Side-chain replacements in a nanobody against a CENP-V/GFA protein

The target was a CENP-V/GFA domain-containing protein from Rhodobacterales.

Target sequence: MSDMIQGRCHCGMVTFEVSRPEFAVRCNCSICRRYAATWAHCPPNEGRILTGEDHVTSYSWGDHLIDFHACKTCGCVTHWGPGSAADQDRFAVNLNMADPAALHGLRIRRFDGAESWEFLD

Starting nanobody, numbered sequentially rather than by an antibody scheme: ELQLVESGGGLVQAGGSLTVSCAASGFTLSNAPMGWSRQAPGKERELVAGIHSDGRTNYADTVKGRFTISRDNAKNTLYLQMNSLKPEDTAMYYCARMLSEGAAYPGFAYWGQGTQVTVSG

Backbone model:
Amino acid sequence: MSDMIQGRCHCGMVTFEVSRPEFAVRCNCSICRRYAATWAHCPPNEGRILTGEDHVTSYSWGDHLIDFHACKTCGCVTHWGPGSAADQDRFAVNLNMADPAALHGLRIRRFDGAESWEFLD
Amino acid sequence: ELQLVESGGGLVQAGGSLTVSCAASGFTLSNAPMGWSRQAPGKERELVAGIHSDGRTNYADTVKGRFTISRDNAKNTLYLQMNSLKPEDTAMYYCARMLSEGAAYPGFAYWGQGTQVTVSG
């Protein structure tokens, strides 16, 4: 039985569950620093959006390979997934939506998406 | 379908120069976050050079001043000019593309098959 992390937006309309990743990522690129997100990048079979997948507003820019999704009611950025131009099904959830206790012991790595494209730690 | 095909590898003497190329298809290379990574036998793959969607570049410390990444938009082709080659530059060189700079994805999502560069002497 894999270790599952559950999360929800503040109002509860959008919920997810994902297998506990080896580490979560904080990226300093322009959009990630504005969202202040803690991403868990999920293989397709190791996580899903449980409720509220149709209760989001979506944002895409650049090459439109991914969409960022936020709850229409409370504005929390809960996940990103394939955009209109995507040719793969990767997605990620924002672990800030999980109870802090569920994240105990989880390694969080800093990724320099803004410049070097390397992990800083 | 996104495809990346490397070419131009070969055997070169220490101190020599070599240019490797990557032909891209299925997307417009000029707007994409692209890079060159390398992998020597028994070692982990490492980022050598990157070019951001806006044209800014980054380089690993081990190659700064010796290698230059560039692209030719008319040919949809990425280049790595390698000067002052050393035996430790011997590796399989991979053309790669990040999923998106805005995706918070911590690395490259699309890879070519690689081209071998061997530096002797």

Every structure, and every gain, loss or neutral effect, was computed rather than measured.

1. Consider N58→L and F108→A, with the starting nanobody as the reference. In CDR2, N58 had touched target E115 and S116 and hydrogen-bonded to the E115 backbone; in CDR3, F108 had rested on target W117. Predicted affinity was lowered, and the reference stood. L58 exchanged the hydrogen bond for contact with target W117, A108 only grazed target R90, and CDR3 lost backbone bonds to target H41 and W80. Removing an aromatic ring without compensation may have loosened that loop.

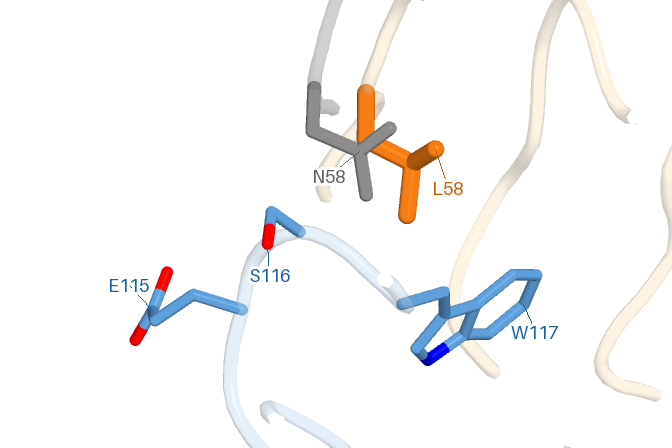
N58→L beside target E115, S116 and W117, with the old side chain gray, the new one orange and target residues blue. Throughout, dashed lines are the polar contacts of just the one model drawn; the text counts only contacts that most of the models share.

2. This variant combined N58→F, A103→T and F108→G. N58 had bonded to the target E115 backbone, the A103 backbone to target W80, and F108 had met target W117. The binder was now predicted to bind far less readily. No reliable pose emerged, so contacts could not explain the loss.

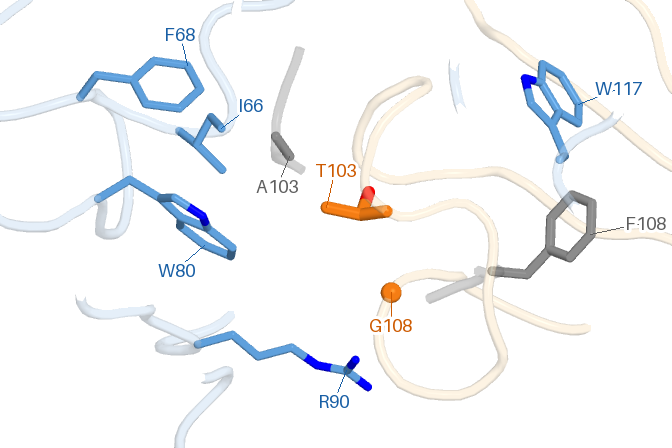
A103→T and F108→G, laid onto the reference pose, near target W80, R90 and W117.

3. The replacements were P33→S, I51→T and A104→V. P33 in CDR1 had leaned on target W117, which I51 only brushed; A104 had touched target C27 and W39 and bonded through its backbone to target H41. Carrying these, the binder was impaired in modelled binding. S33 and T51 kept their predecessors' contacts, while V104 lay against target H41 and W80. CDR3's backbone bonds to both disappeared, perhaps outweighing the new packing.

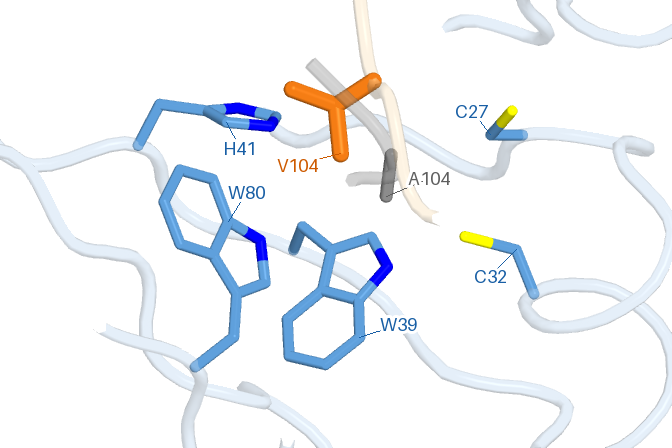
A104→V among target C27, W39, H41 and W80.

4. Next came L29→S in CDR1, with S100→F and Y105→W in CDR3. Neither L29 nor S100 had a steady partner, whereas Y105 had touched target H41 and R90. The combination helped predicted binding and became the reference. The pose shifted, W105 met target H41 and F119, and F100 settled among target C29, I31, C32, W61, I66, F68 and W80. Burying a phenyl ring in this hydrophobic pocket plausibly repaid the loss of CDR3's backbone bonds, although that replacement was not tested alone.

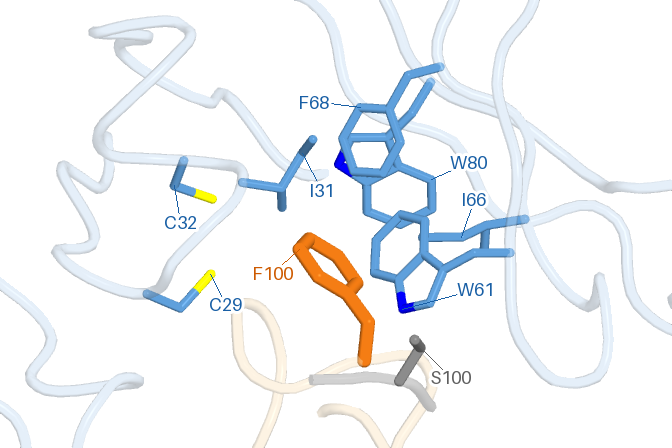
S100→F with target C29, I31, C32, W61, I66, F68 and W80.

5. Consider E101→L, F108→W and A109→E, all in CDR3. In the new reference, E101 had contacted target C29 and W117, F108 had lain on target H41, and A109 had skimmed target R90. Computed affinity was sharply lowered. L101 made only faint contacts, W108 reached target W117 and R90, and E109 formed no salt bridge. Binder L99 and F100 both lost packing, suggesting that the loop's hydrophobic center had been disturbed.

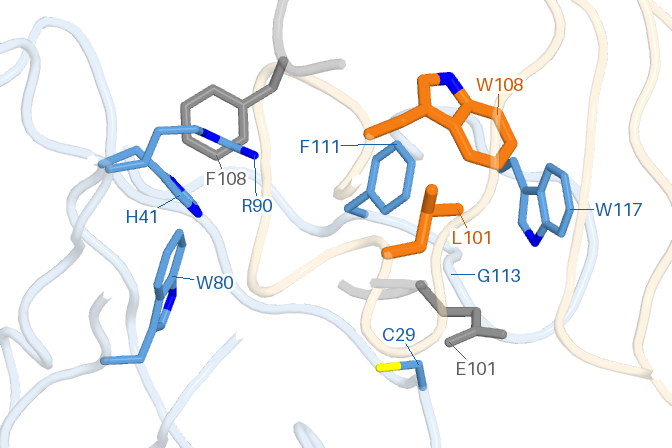
E101→L and F108→W near target C29, H41, R90 and W117.

6. This variant bore E101→K, A104→Y and F108→Y. E101 had touched target C29 and W117, A104 target F111 and W117, and F108 target H41. The binder was expected to bind much less readily. It could not be placed with confidence, leaving charge reversal and crowding as untested explanations.

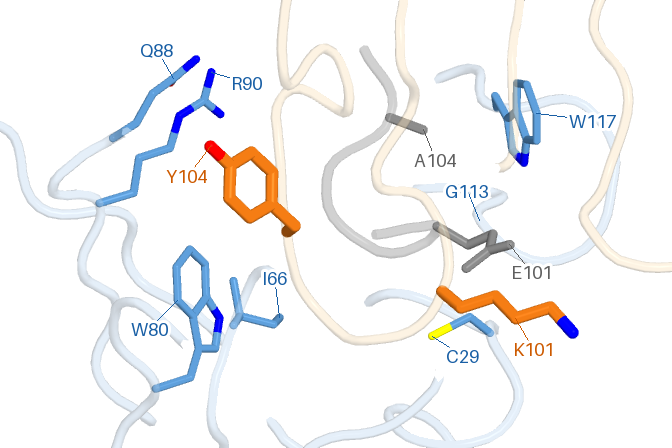
E101→K and A104→Y with target C29, W80, R90 and W117.

7. The replacements were A32→Y, N58→F and A109→D, one in each CDR. A32 and A109 had lightly touched target D63 and R90, respectively, while N58 had bonded to the target E115 backbone. Carrying these, the binder was severely impaired in predicted binding. Its position was uncertain, so no particular contact could be blamed.

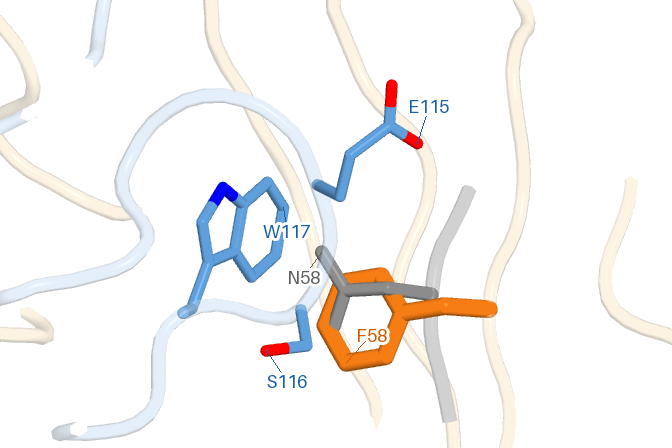
N58→F beside target E115, S116 and W117.

8. Here N58→L was paired with A104→P. N58 had engaged target S116 and the E115 backbone, and A104 had rested on target F111 and W117. The pair helped modelled binding and was carried forward in the reference. L58 lay against target S116 and W117, while P104 fitted among target V25, H41, F111 and F119. Proline offers a compact nonpolar ring and restricts the backbone, which may have steadied CDR3 on this largely aromatic surface. L58 had also appeared in the unfavorable variant 1, so its own contribution remained unclear.

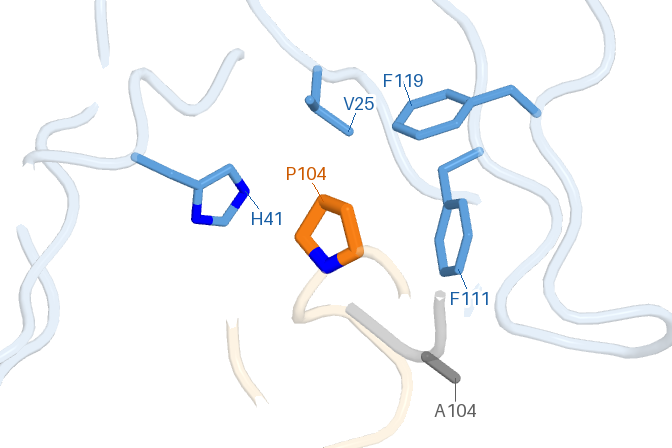
A104→P among target V25, H41, F111 and F119, with the old binder laid onto the new pose.

9. Consider M34→S in CDR1 and G107→F in CDR3. M34 had scarcely reached target W117, and G107 had only grazed target R90. Predicted affinity was neither appreciably raised nor lowered, and the reference was retained. F107 bonded through its backbone to target R90, but its ring found no steady packing. CDR1 gained contacts with target G62, D63 and L65, while binder H52 lost a hydrogen bond to target W117 and CDR3 lost some packing. These changes may have cancelled out.

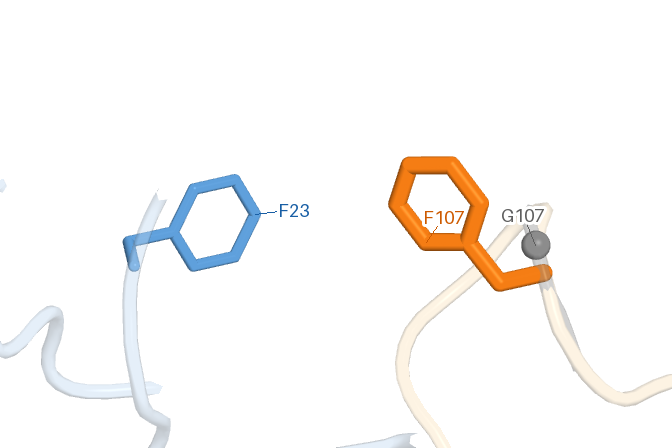
G107→F with target F23.

10. This variant combined R56→V and E101→F. R56 in CDR2 had formed a salt bridge with target E115 and a hydrogen bond to the target A114 backbone; E101 had touched target C29, G113 and W117. The binder was predicted to bind far less readily. There was no dependable structure to inspect, but valine's side chain can supply neither of arginine's polar interactions, a possible part of the cost.

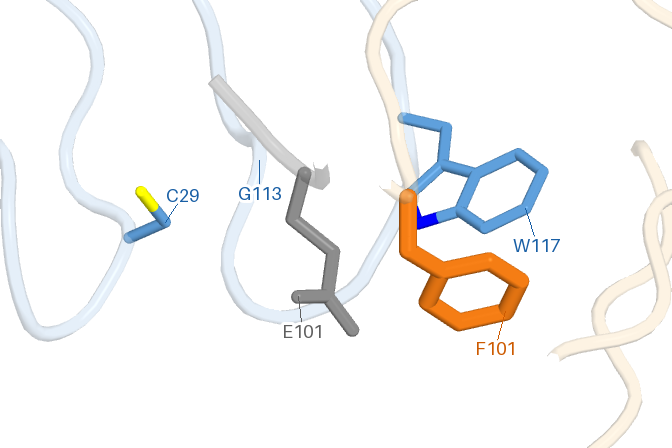
E101→F near target C29, G113 and W117.

11. The replacements were P33→L, P106→E and G107→F. P33 had rested on target W117, P106 had lacked a steady partner, and G107 had brushed target R90. Carrying these, the binder was impaired in computed binding. L33 still met target W117, E106 reached target F119, and F107 lay against target F23 and F119. However, binder H52 lost its hydrogen bond to target W117, and binder M98 and E101 lost packing. The prolines may have been useful for holding the loops in shape.

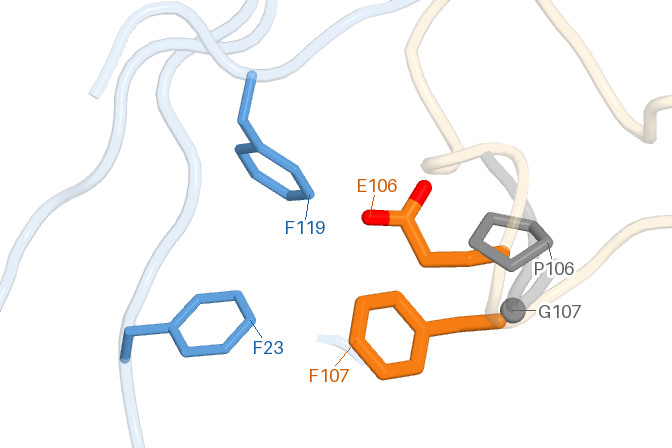
G107→F and P106→E beside target F23 and F119.

12. Two reversions, L58→N and F100→S, accompanied F108→T. L58 had touched target S116 and W117, F100 had occupied the hydrophobic pocket, and F108 had met target H41 and R90. The set greatly hindered predicted binding. In a shifted pose, N58 regained its hydrogen bond and T108 engaged target R90, but S100 held no lasting contact. A small polar serine presumably could not fill the pocket, consistent with variant 4.

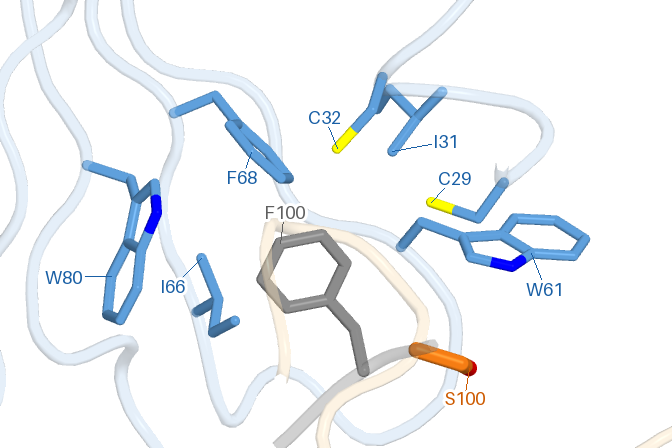
F100→S with target C29, I31, C32, W61, I66, F68 and W80.

13. Consider G35→M in CDR1, with R97→T and G102→R in CDR3. G35 had no steady partner, R97 had formed a salt bridge with target D63, and G102 had skimmed target C27, C29, C32 and H41. Modelled affinity was greatly lowered. M35 reached target W117 and R102 reached target I66, but the salt bridge vanished and binder F100 lost target C29 and I31. Both the missing charge pair and new bulk beside the pocket were plausible causes.

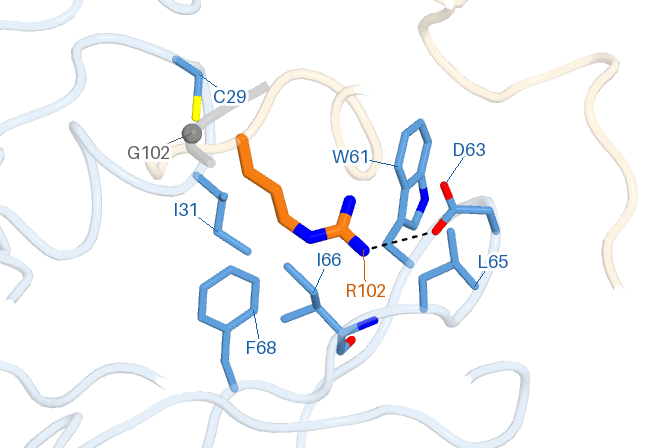
G102→R near target C29, I31, D63 and I66.

14. This variant bore T28→H, G50→W and A109→E. The old residues had made only glancing contact with target D63, W117 and R90, respectively. The binder was expected to bind much less readily. W50 in CDR2 engaged target W117 and the E115 backbone, but the pose moved: binder H52 and R56 lost hydrogen bonds, and L58 left target S116. The large indole may have displaced neighbors that were already well seated. E109 again formed no salt bridge.

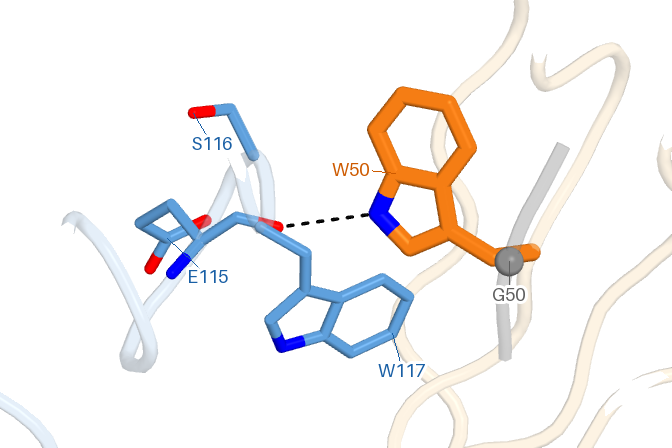
G50→W beside target E115, S116 and W117.

15. The replacements were H52→G, G102→H and F108→A. H52 in CDR2 had nestled against target E115 and W117, hydrogen-bonding to both; G102 had grazed the target cysteines, and F108 had touched target H41 and R90. Carrying these, the binder was strongly impaired in predicted binding. No trustworthy pose was available to show why, though glycine could not have reproduced the side-chain interactions of H52.

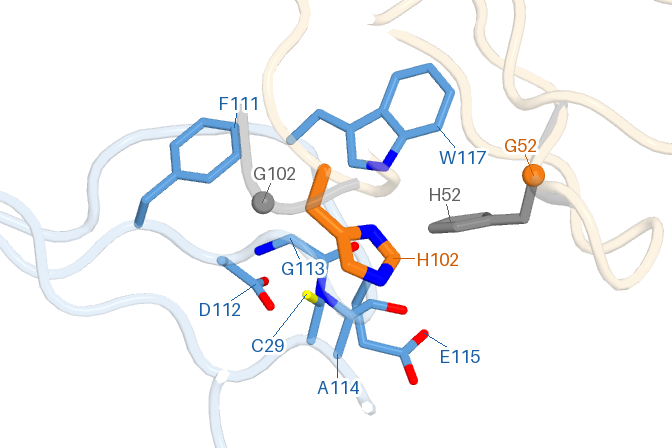
G102→H and H52→G, laid onto the reference pose, near target C29, E115 and W117.

16. Here A103→E, G107→F and F108→A were combined in CDR3. A103 had brushed target H41 and F111, G107 had grazed target R90, and F108 had rested on target H41 and R90. The combination helped predicted binding and became the reference. E103 formed a salt bridge with target R90, which A108 hardly touched. F107 bonded to that arginine through its backbone and laid its ring against target F23 and F119. Since F107 had brought no net gain in variants 9 and 11, the benefit may have required the new charge pair, the room freed at position 108, or both.

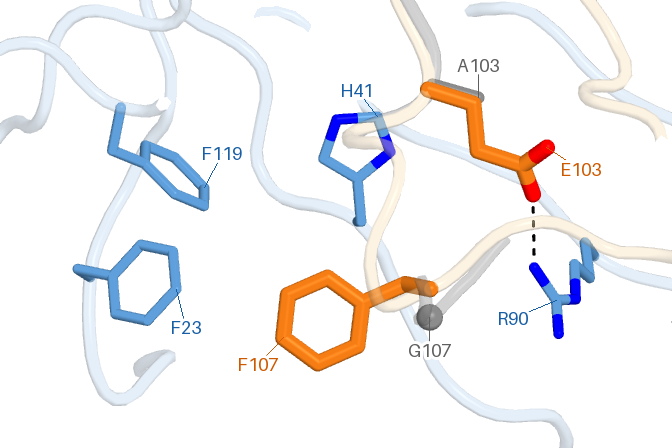
G107→F and A103→E with target F23, H41, R90 and F119.

Variant 16 was the best design overall, with far better predicted binding than the start and a confidently modelled interface. It carried L29→S, N58→L, S100→F, A103→E, A104→P, Y105→W, G107→F and F108→A.

Final sequence: ELQLVESGGGLVQAGGSLTVSCAASGFTSSNAPMGWSRQAPGKERELVAGIHSDGRTLYADTVKGRFTISRDNAKNTLYLQMNSLKPEDTAMYYCARMLFEGEPWPFAAYWGQGTQVTVSG

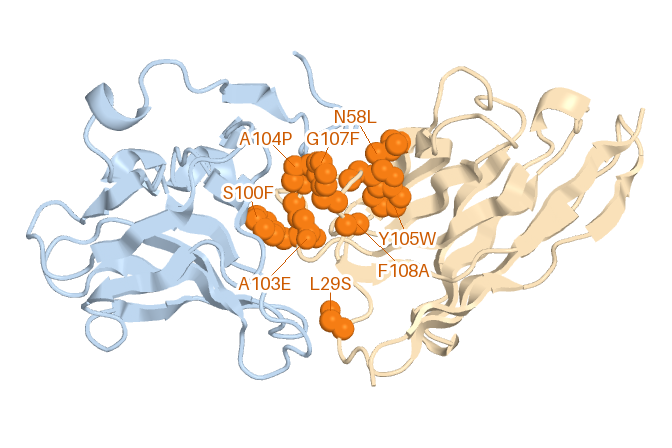
The whole final complex, with the target pale blue, the binder pale orange and side chains that differ from the start as orange spheres.

The predictions favored a CDR3 that covered the target's nonpolar surfaces: an aromatic ring at binder position 100 in the pocket around target I31, I66, F68 and W80, leucine beside it at 99, a compact proline at 104 against target V25 and F111, and phenylalanine at 107 against target F23 and F119, accompanied by a small residue at 108. Binder P33, H52, L58 and M98 surrounded target W117, with the histidine supplying hydrogen bonds as well as packing. Complementary charges completed the interface, pairing binder R56, R97 and E103 with target E115, D63 and R90, respectively.

The predictions disfavored variants that emptied the pocket, replaced binder P33, H52, R56, R97 or E101, put bulk at binder G50 or G102, or placed an acid at 109. Because replacements always came in groups, these preferences for individual positions remained inferences. Added bulk was generally favored where it filled an available surface while leaving the surrounding anchors in place.